Scientist: How does a nanobody grip a patch where greasy helical side chains lie among lysines, an arginine and a proline-bearing loop? That is the problem posed by this DUF5615 domain-containing protein from Flavobacteriaceae.

The target is: MKLLLDENLPKKLKYRFPSTFNLITVPELEWGGVKNGDLLKKMNDENLKVLISIDKSFNHQQNLITHSVCLIVLKAKDNRYETLLKFMPKLLSVLNNALDPGVILIEQ

The starting nanobody is: DVQLQESGGGLVQAGGSLRLSCAASGSISDFFEMGWWRQAPGKEREFVARIFILGITELADSVKGRFTISIDSAENTLALQMNRLKPEDTAVYYCFAVDENAYWGQGTQVTVSS

The two are predicted to dock like this:
Amino acid sequence: MKLLLDENLPKKLKYRFPSTFNLITVPELEWGGVKNGDLLKKMNDENLKVLISIDKSFNHQQNLITHSVCLIVLKAKDNRYETLLKFMPKLLSVLNNALDPGVILIEQ
Amino acid sequence: DVQLQESGGGLVQAGGSLRLSCAASGSISDFFEMGWWRQAPGKEREFVARIFILGITELADSVKGRFTISIDSAENTLALQMNRLKPEDTAVYYCFAVDENAYWGQGTQVTVSS
Repeated sequence: MKLLLDENLPKKLKYRFPSTFNLITVPELEWGGVKNGDLLKKMNDENLKVLISIDKSFNHQQNLITHSVCLIVLKAKDNRYETLLKFMPKLLSVLNNALDPGVILIEQ
Repeated sequence: DVQLQESGGGLVQAGGSLRLSCAASGSISDFFEMGWWRQAPGKEREFVARIFILGITELADSVKGRFTISIDSAENTLALQMNRLKPEDTAVYYCFAVDENAYWGQGTQVTVSS
């Protein structure tokens, strides 16, 4: 399963996922600075279905459905690695299920 | 604080087997990821195997088919079964575990003689 890690998240977080999840970062795709609407379009064009972020600005339900994107938002206080590690148990549990387009909010 | 203690290392002939154990001072179920890395003299530490809370396991290509990683919930330990050992498996083996922090053991020496 391909997962896109938003550019504001620490890229070393990808090493905490099983390799069955193919984590890709925004910088690795050279999509740095791409605005939200354009990001969803690029994801759809590249058949990327899942975006992991702390940024609720993507939380426009109809745009996600239109581009067939599941947005997983970690309700974290900041984007520090140590903060985001606390979300890993719930995040891995969510990823073990079928994911529909739209928003999934994960609280600590 | 969490402490990890490896055991089961030693000297073994090529083709032999060893079983490493890693005991945790806290509950092993508190970690979402546990595993083993190893370091041979003069080399960088390299990944060997890991296991996630969902039961997903991963092994380095160099040990697939020979090593097995498991959790013993009753003993509160992580285990590494190493079969068909080769001299190139000689290293210090480190247990690691991850929750909101990363923890490492002190290491156990494995020496495989030809």

Colleague: It has to cover the nonpolar surface while accommodating the charges and backbone groups nearby. Every structure and outcome here is a model's prediction, with no laboratory measurement behind it. Numbering runs sequentially along each chain, without an antibody scheme.

Scientist: What does Phe32→His do in the binder's CDR1?

Colleague: It ranks far lower than the start. Phe32 rests against the target's Arg16, Leu85, Met88 and Pro89, whereas the mutant cannot be placed reliably. Histidine keeps a ring, but is probably too polar for this largely greasy patch.

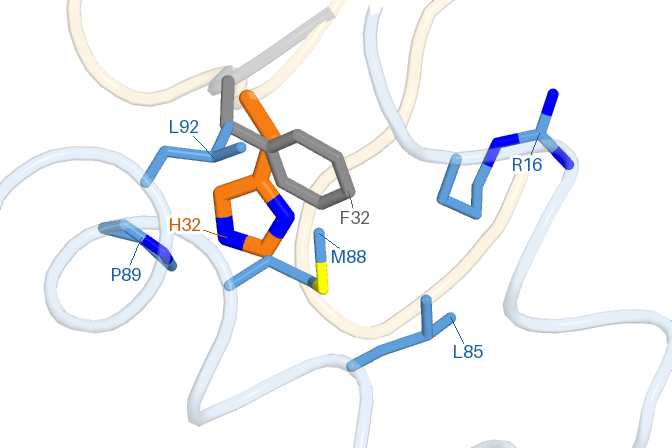
Phe32→His is overlaid on the earlier pose near the target's Arg16, Leu85, Met88 and Pro89, with the old side chain gray, the new one orange and target residues blue. In every panel, a dashed line is a polar contact in that particular model; the description keeps to bonds found in a majority of the models.

Scientist: And Phe32→Val?

Colleague: That underperforms badly in silico, with no dependable binding arrangement. Valine is nonpolar, but presumably too short to span the surface that phenylalanine covers.

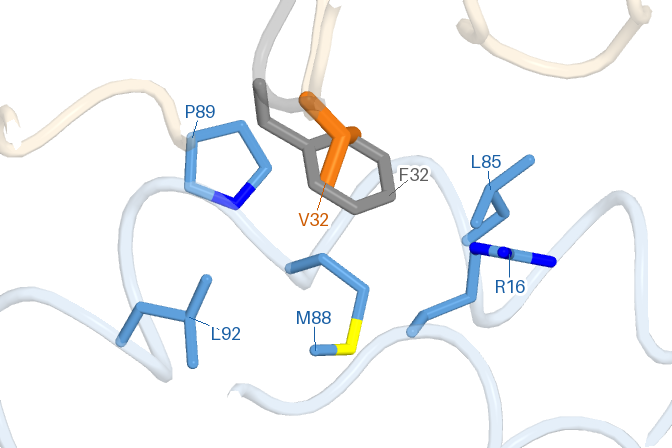
Phe32→Val is shown with the target's Arg16, Leu85, Met88 and Pro89.

Scientist: Next door, what about Glu33→Asp?

Colleague: It is expected to hurt a great deal. The binder's Glu33 forms a salt bridge with the target's Arg16, and with aspartate the docking becomes uncertain. The charge is unchanged, so losing a methylene of reach may be the trouble.

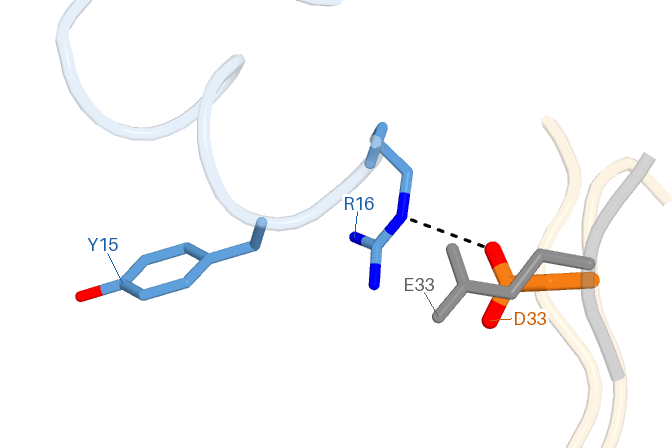
Glu33→Asp is shown with the target's Tyr15 and Arg16.

Scientist: How do Glu58→Asp in CDR2 and Val98→Ala in CDR3 fare together?

Colleague: The pair ranks far lower. Glu58 lies against the target's Pro18 and Ser19, hydrogen bonding to the serine's side chain and backbone, while Val98 only grazes Arg16. The mutant has no trustworthy pose. A shorter acid might miss Ser19, but either mutation could be responsible.

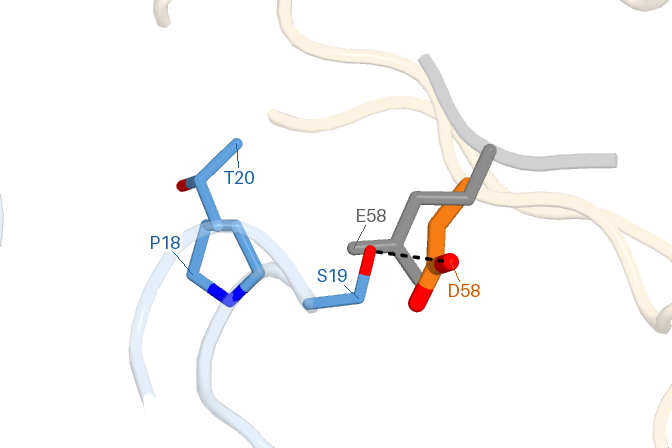
Glu58→Asp is shown with the target's Pro18, Ser19 and Thr20.

Scientist: What happens with Glu33→Phe?

Colleague: It falls far lower in the ranking, and its placement is unresolved. A ring cannot make the salt bridge to Arg16. Taken with the aspartate result, this suggests the position needs both charge and length.

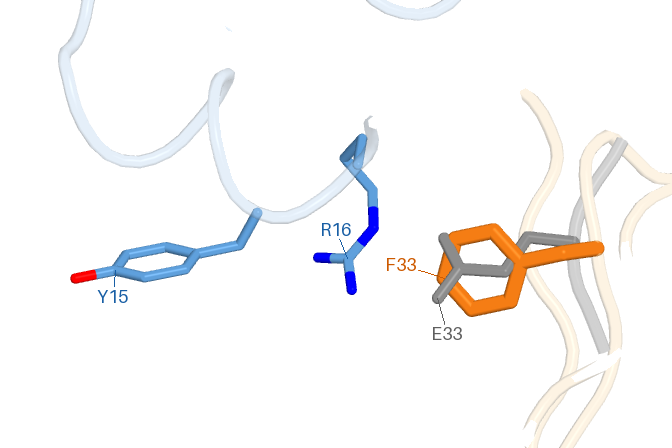
Glu33→Phe is overlaid on the earlier pose beside the target's Tyr15 and Arg16.

Scientist: And Phe52→Tyr with Leu54→Gly, both in CDR2?

Colleague: Together they are expected to hurt severely. Phe52 sits against the target's Arg16, Phe17 and Pro18, and Leu54 against Leu92 and Asn96. No convincing complex emerges afterward. An added hydroxyl and a deleted side chain could each disturb that packing.

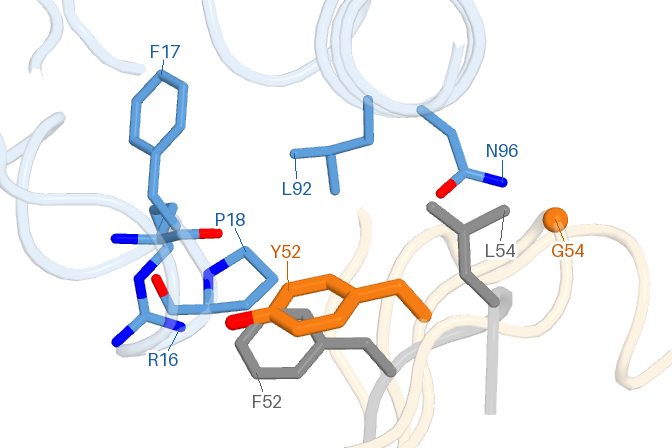
Phe52→Tyr and Leu54→Gly are shown with the target's Arg16, Phe17, Pro18, Leu92 and Asn96.

Scientist: The binder's Arg50 lies near the like-charged Arg16 of the target. What does Arg50→Ile do?

Colleague: It underperforms by a wide margin in silico, leaving the pose in doubt. Arg50 hydrogen bonds to the backbone of the target's Tyr15 and Phe17, which isoleucine's side chain cannot do. Those bonds apparently outweigh any repulsion.

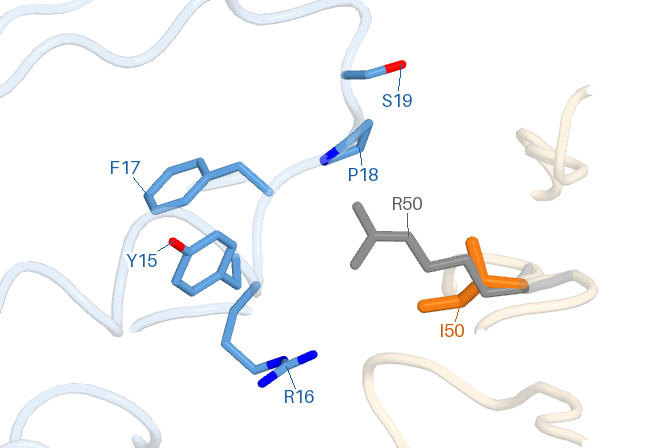
Arg50→Ile is overlaid on the earlier pose near the target's Tyr15, Arg16 and Phe17.

Scientist: What about Ile56→Tyr in CDR2 with Glu100→Ser in CDR3?

Colleague: This mutant ranks higher and becomes the best design so far, so both mutations carry forward. Ile56 touched only the target's Pro18. Tyrosine keeps that contact, reaches Phe21 and hydrogen bonds to Asn96, a plausible use of a large ring with a polar tip. Ser100 lies against the target's Lys86, as glutamate did. This comparison alone cannot divide the credit.

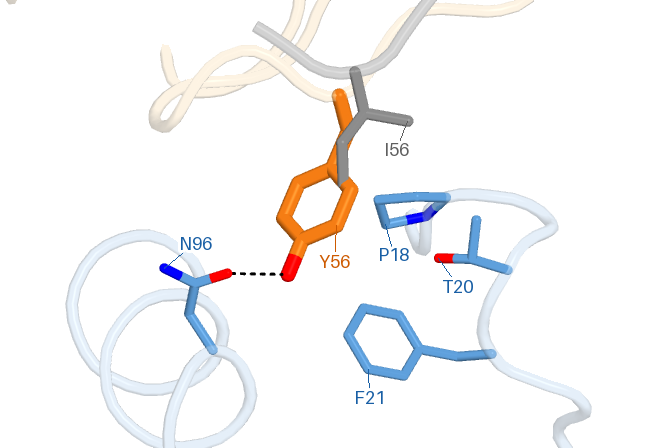
Ile56→Tyr is shown with the target's Pro18, Phe21 and Asn96.

Scientist: On that background, how do Phe32→Gly and Leu54→Trp do?

Colleague: They rank far lower, with no reliable docking. Glycine removes the ring covering the target's Leu85, Met88 and Pro89, while tryptophan adds bulk where Leu54 now meets Ser93 and Asn96. The earlier Phe32 mutants make glycine a suspect, but tryptophan's own effect is unknown.

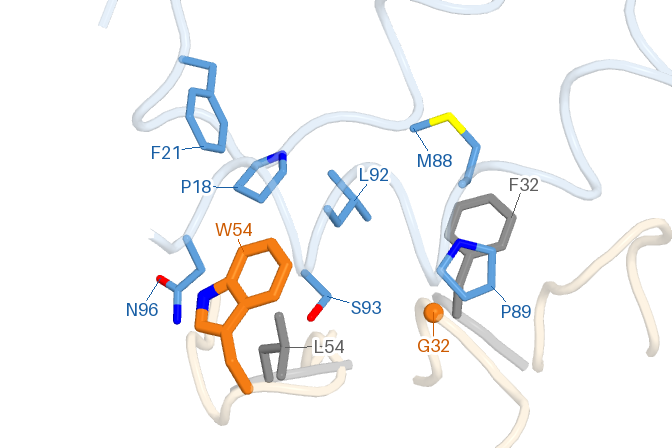
Leu54→Trp and Phe32→Gly are shown with the target's Met88, Pro89, Leu92, Ser93 and Asn96.

Scientist: And Glu58→Arg?

Colleague: That is expected to hurt greatly, and the model cannot settle on a complex. Glutamate's carboxylate can accept hydrogen bonds from the target's Ser19, backbone included. Arginine is longer, positive and a donor, so it probably cannot substitute.

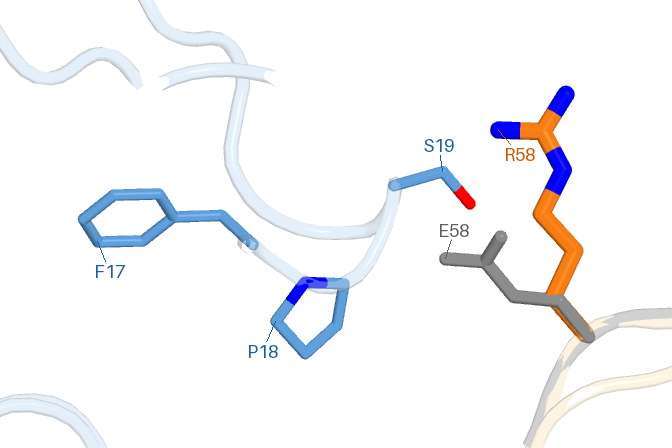
Glu58→Arg is overlaid on the earlier pose near the target's Phe17, Pro18 and Ser19.

Scientist: What does Ala102→Glu do in CDR3?

Colleague: It outperforms the best design so far in silico and is kept. Alanine had no consistent contact. Glutamate forms a salt bridge with the target's Arg16 and both leans on and hydrogen bonds to Tyr81. The binder's Val98 also settles against Arg16 and Leu85. The longer, acidic side chain seems to reach partners that were previously out of range.

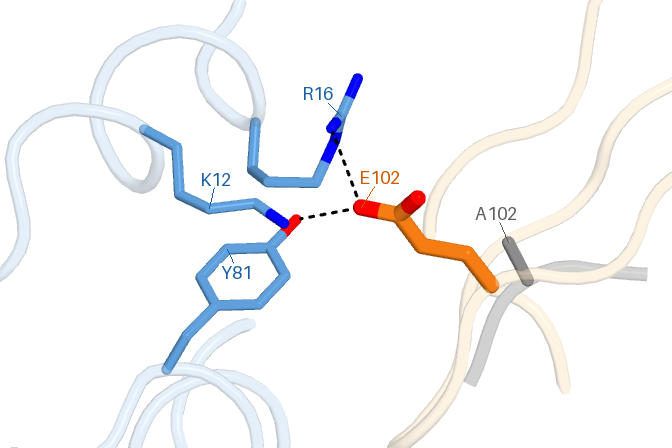
Ala102→Glu is shown with the target's Lys12, Arg16 and Tyr81.

Scientist: How about Leu54→Gln by itself?

Colleague: It ranks lower. Leucine at this stage touches the target's Asn96, whereas glutamine touches Leu92, and the binder's Val98 loses its contact with Arg16. A polar amide may suit this helix face less well, or the whole binder may shift a little.

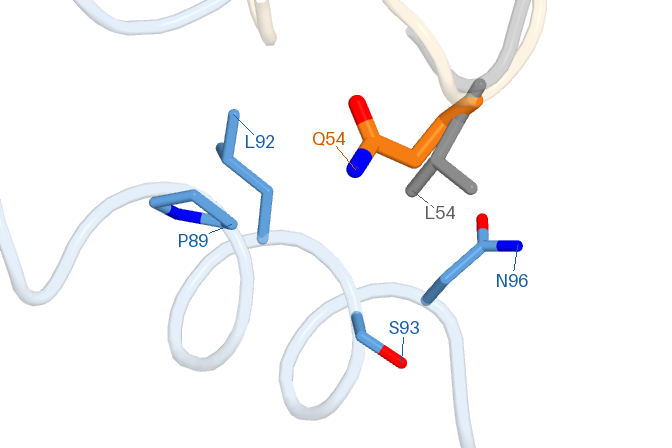
Leu54→Gln is shown with the target's Pro89, Leu92, Ser93 and Asn96.

Scientist: What if Ser100→Glu restores the original residue?

Colleague: The ranking is essentially unchanged, and serine stays. Either residue lies against the target's Lys86, with no salt bridge predicted for glutamate. This suggests that Tyr56 supplied the gain in the earlier pair.

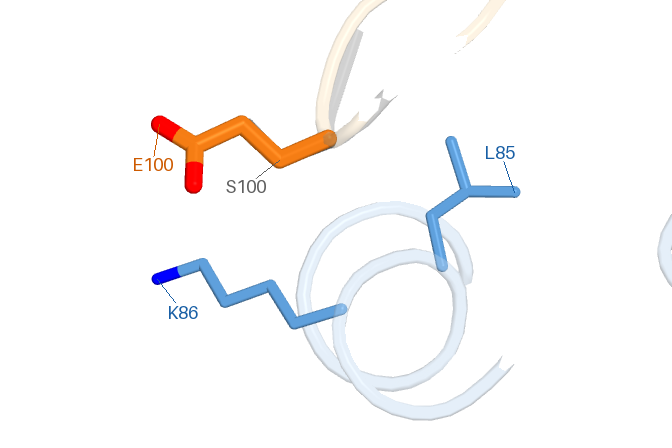
Ser100→Glu is shown with the target's Leu85 and Lys86.

Scientist: And its neighbor, Asp99→Ser?

Colleague: That is expected to help, and it joins the best design so far. Both residues merely brush the target's Leu85, so the contacts do not explain the gain.

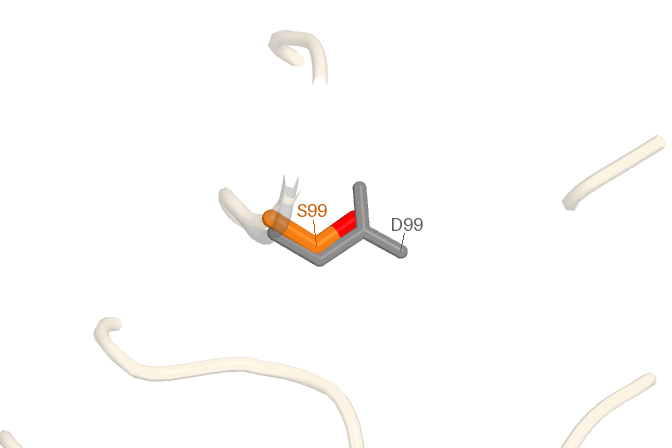
Asp99→Ser is shown, with no target residue close enough to be drawn.

Scientist: What comes of Phe96→Glu at the base of the binder's CDR3?

Colleague: It underperforms in silico. Phenylalanine hardly met the target's Arg16, and glutamate gains a salt bridge to it, but the binder's Ile53 loses contact with Leu92. With Glu33 and Glu102 already pairing with that arginine, another acid may add too little to repay the loss of the ring.

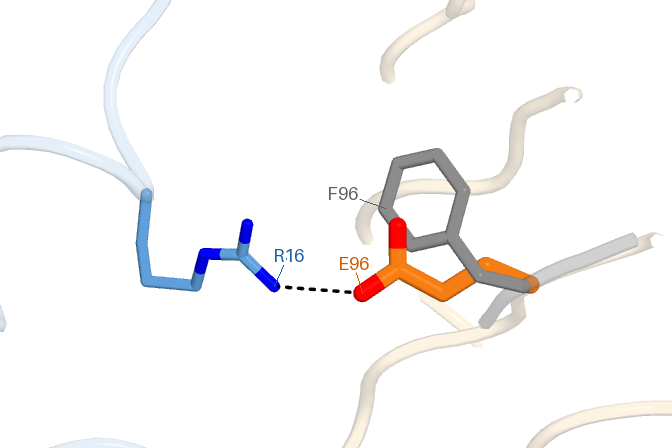
Phe96→Glu is shown with the target's Arg16.

Scientist: What about Phe52→Tyr with Ser100→Tyr?

Colleague: This mutant ranks far lower. Tyr52 hydrogen bonds to the backbone of the target's Arg16 and Phe17, and touches Arg16, Pro18 and Leu92. Tyr100 keeps the contact with Lys86. However, the binder's Ile53 comes away from Pro89 and Leu92, and Leu54 from the target's Asn96. Accommodating the hydroxyl at 52 may displace CDR2, though neither mutation appears alone.

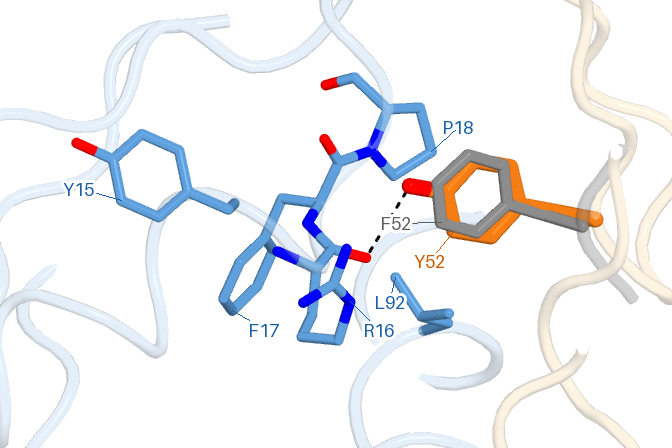
Phe52→Tyr is shown with the target's Arg16, Phe17, Pro18 and Leu92.

Scientist: And Phe52→Gln with Tyr56→His?

Colleague: The combination is expected to hurt substantially. Gln52 gains a hydrogen bond to the backbone of the target's Arg16, but of phenylalanine's packing it keeps only Pro18. His56 also retains Pro18 while losing Phe21 and the bond to Asn96. Reduced nonpolar coverage at either position could explain the drop.

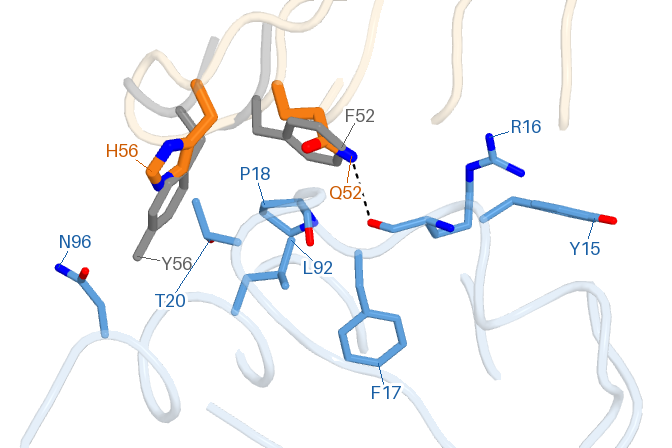
Phe52→Gln and Tyr56→His are shown with the target's Arg16, Phe17, Pro18, Leu92 and Asn96.

Scientist: Which design comes out best overall?

Colleague: The one carrying Ile56→Tyr, Asp99→Ser, Glu100→Ser and Ala102→Glu. It ranks far higher than the start, and its interface is predicted with confidence.

Its sequence is: DVQLQESGGGLVQAGGSLRLSCAASGSISDFFEMGWWRQAPGKEREFVARIFILGYTELADSVKGRFTISIDSAENTLALQMNRLKPEDTAVYYCFAVSSNEYWGQGTQVTVSS

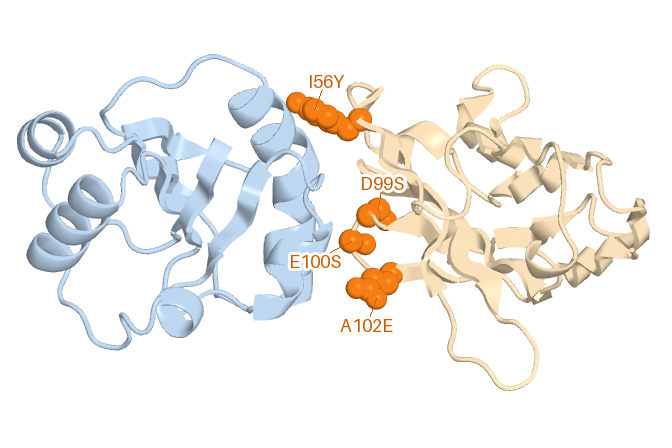
The whole final complex shows the target in pale blue, the binder in pale orange and the side chains that differ from the start as orange spheres.

Scientist: So what does this target want from a binder?

Colleague: The predictions favor surrounding the target's Arg16 with the binder's Glu33 and Glu102, the latter also reaching Tyr81. They favor a large nonpolar ring at binder position 32 over Leu85, Met88 and Pro89, with Ile53 and Leu54 along the same helix. Against the target's loop, they favor Arg50 for backbone hydrogen bonds, Phe52 for packing and Glu58 for Ser19, while Tyr56 links Pro18 and Phe21 to Asn96. Binder position 100 accepts serine or glutamate, and 99 prefers serine to aspartate for reasons that remain unclear.

They argue against shrinking Phe32, shortening or neutralizing Glu33, reversing the charge at 58, or removing Arg50 just because it neighbors a like charge. Polar replacements for Phe52 look risky, although they appear only in pairs. An extra salt bridge or hydrogen bond is not expected to help when the surrounding packing gives way.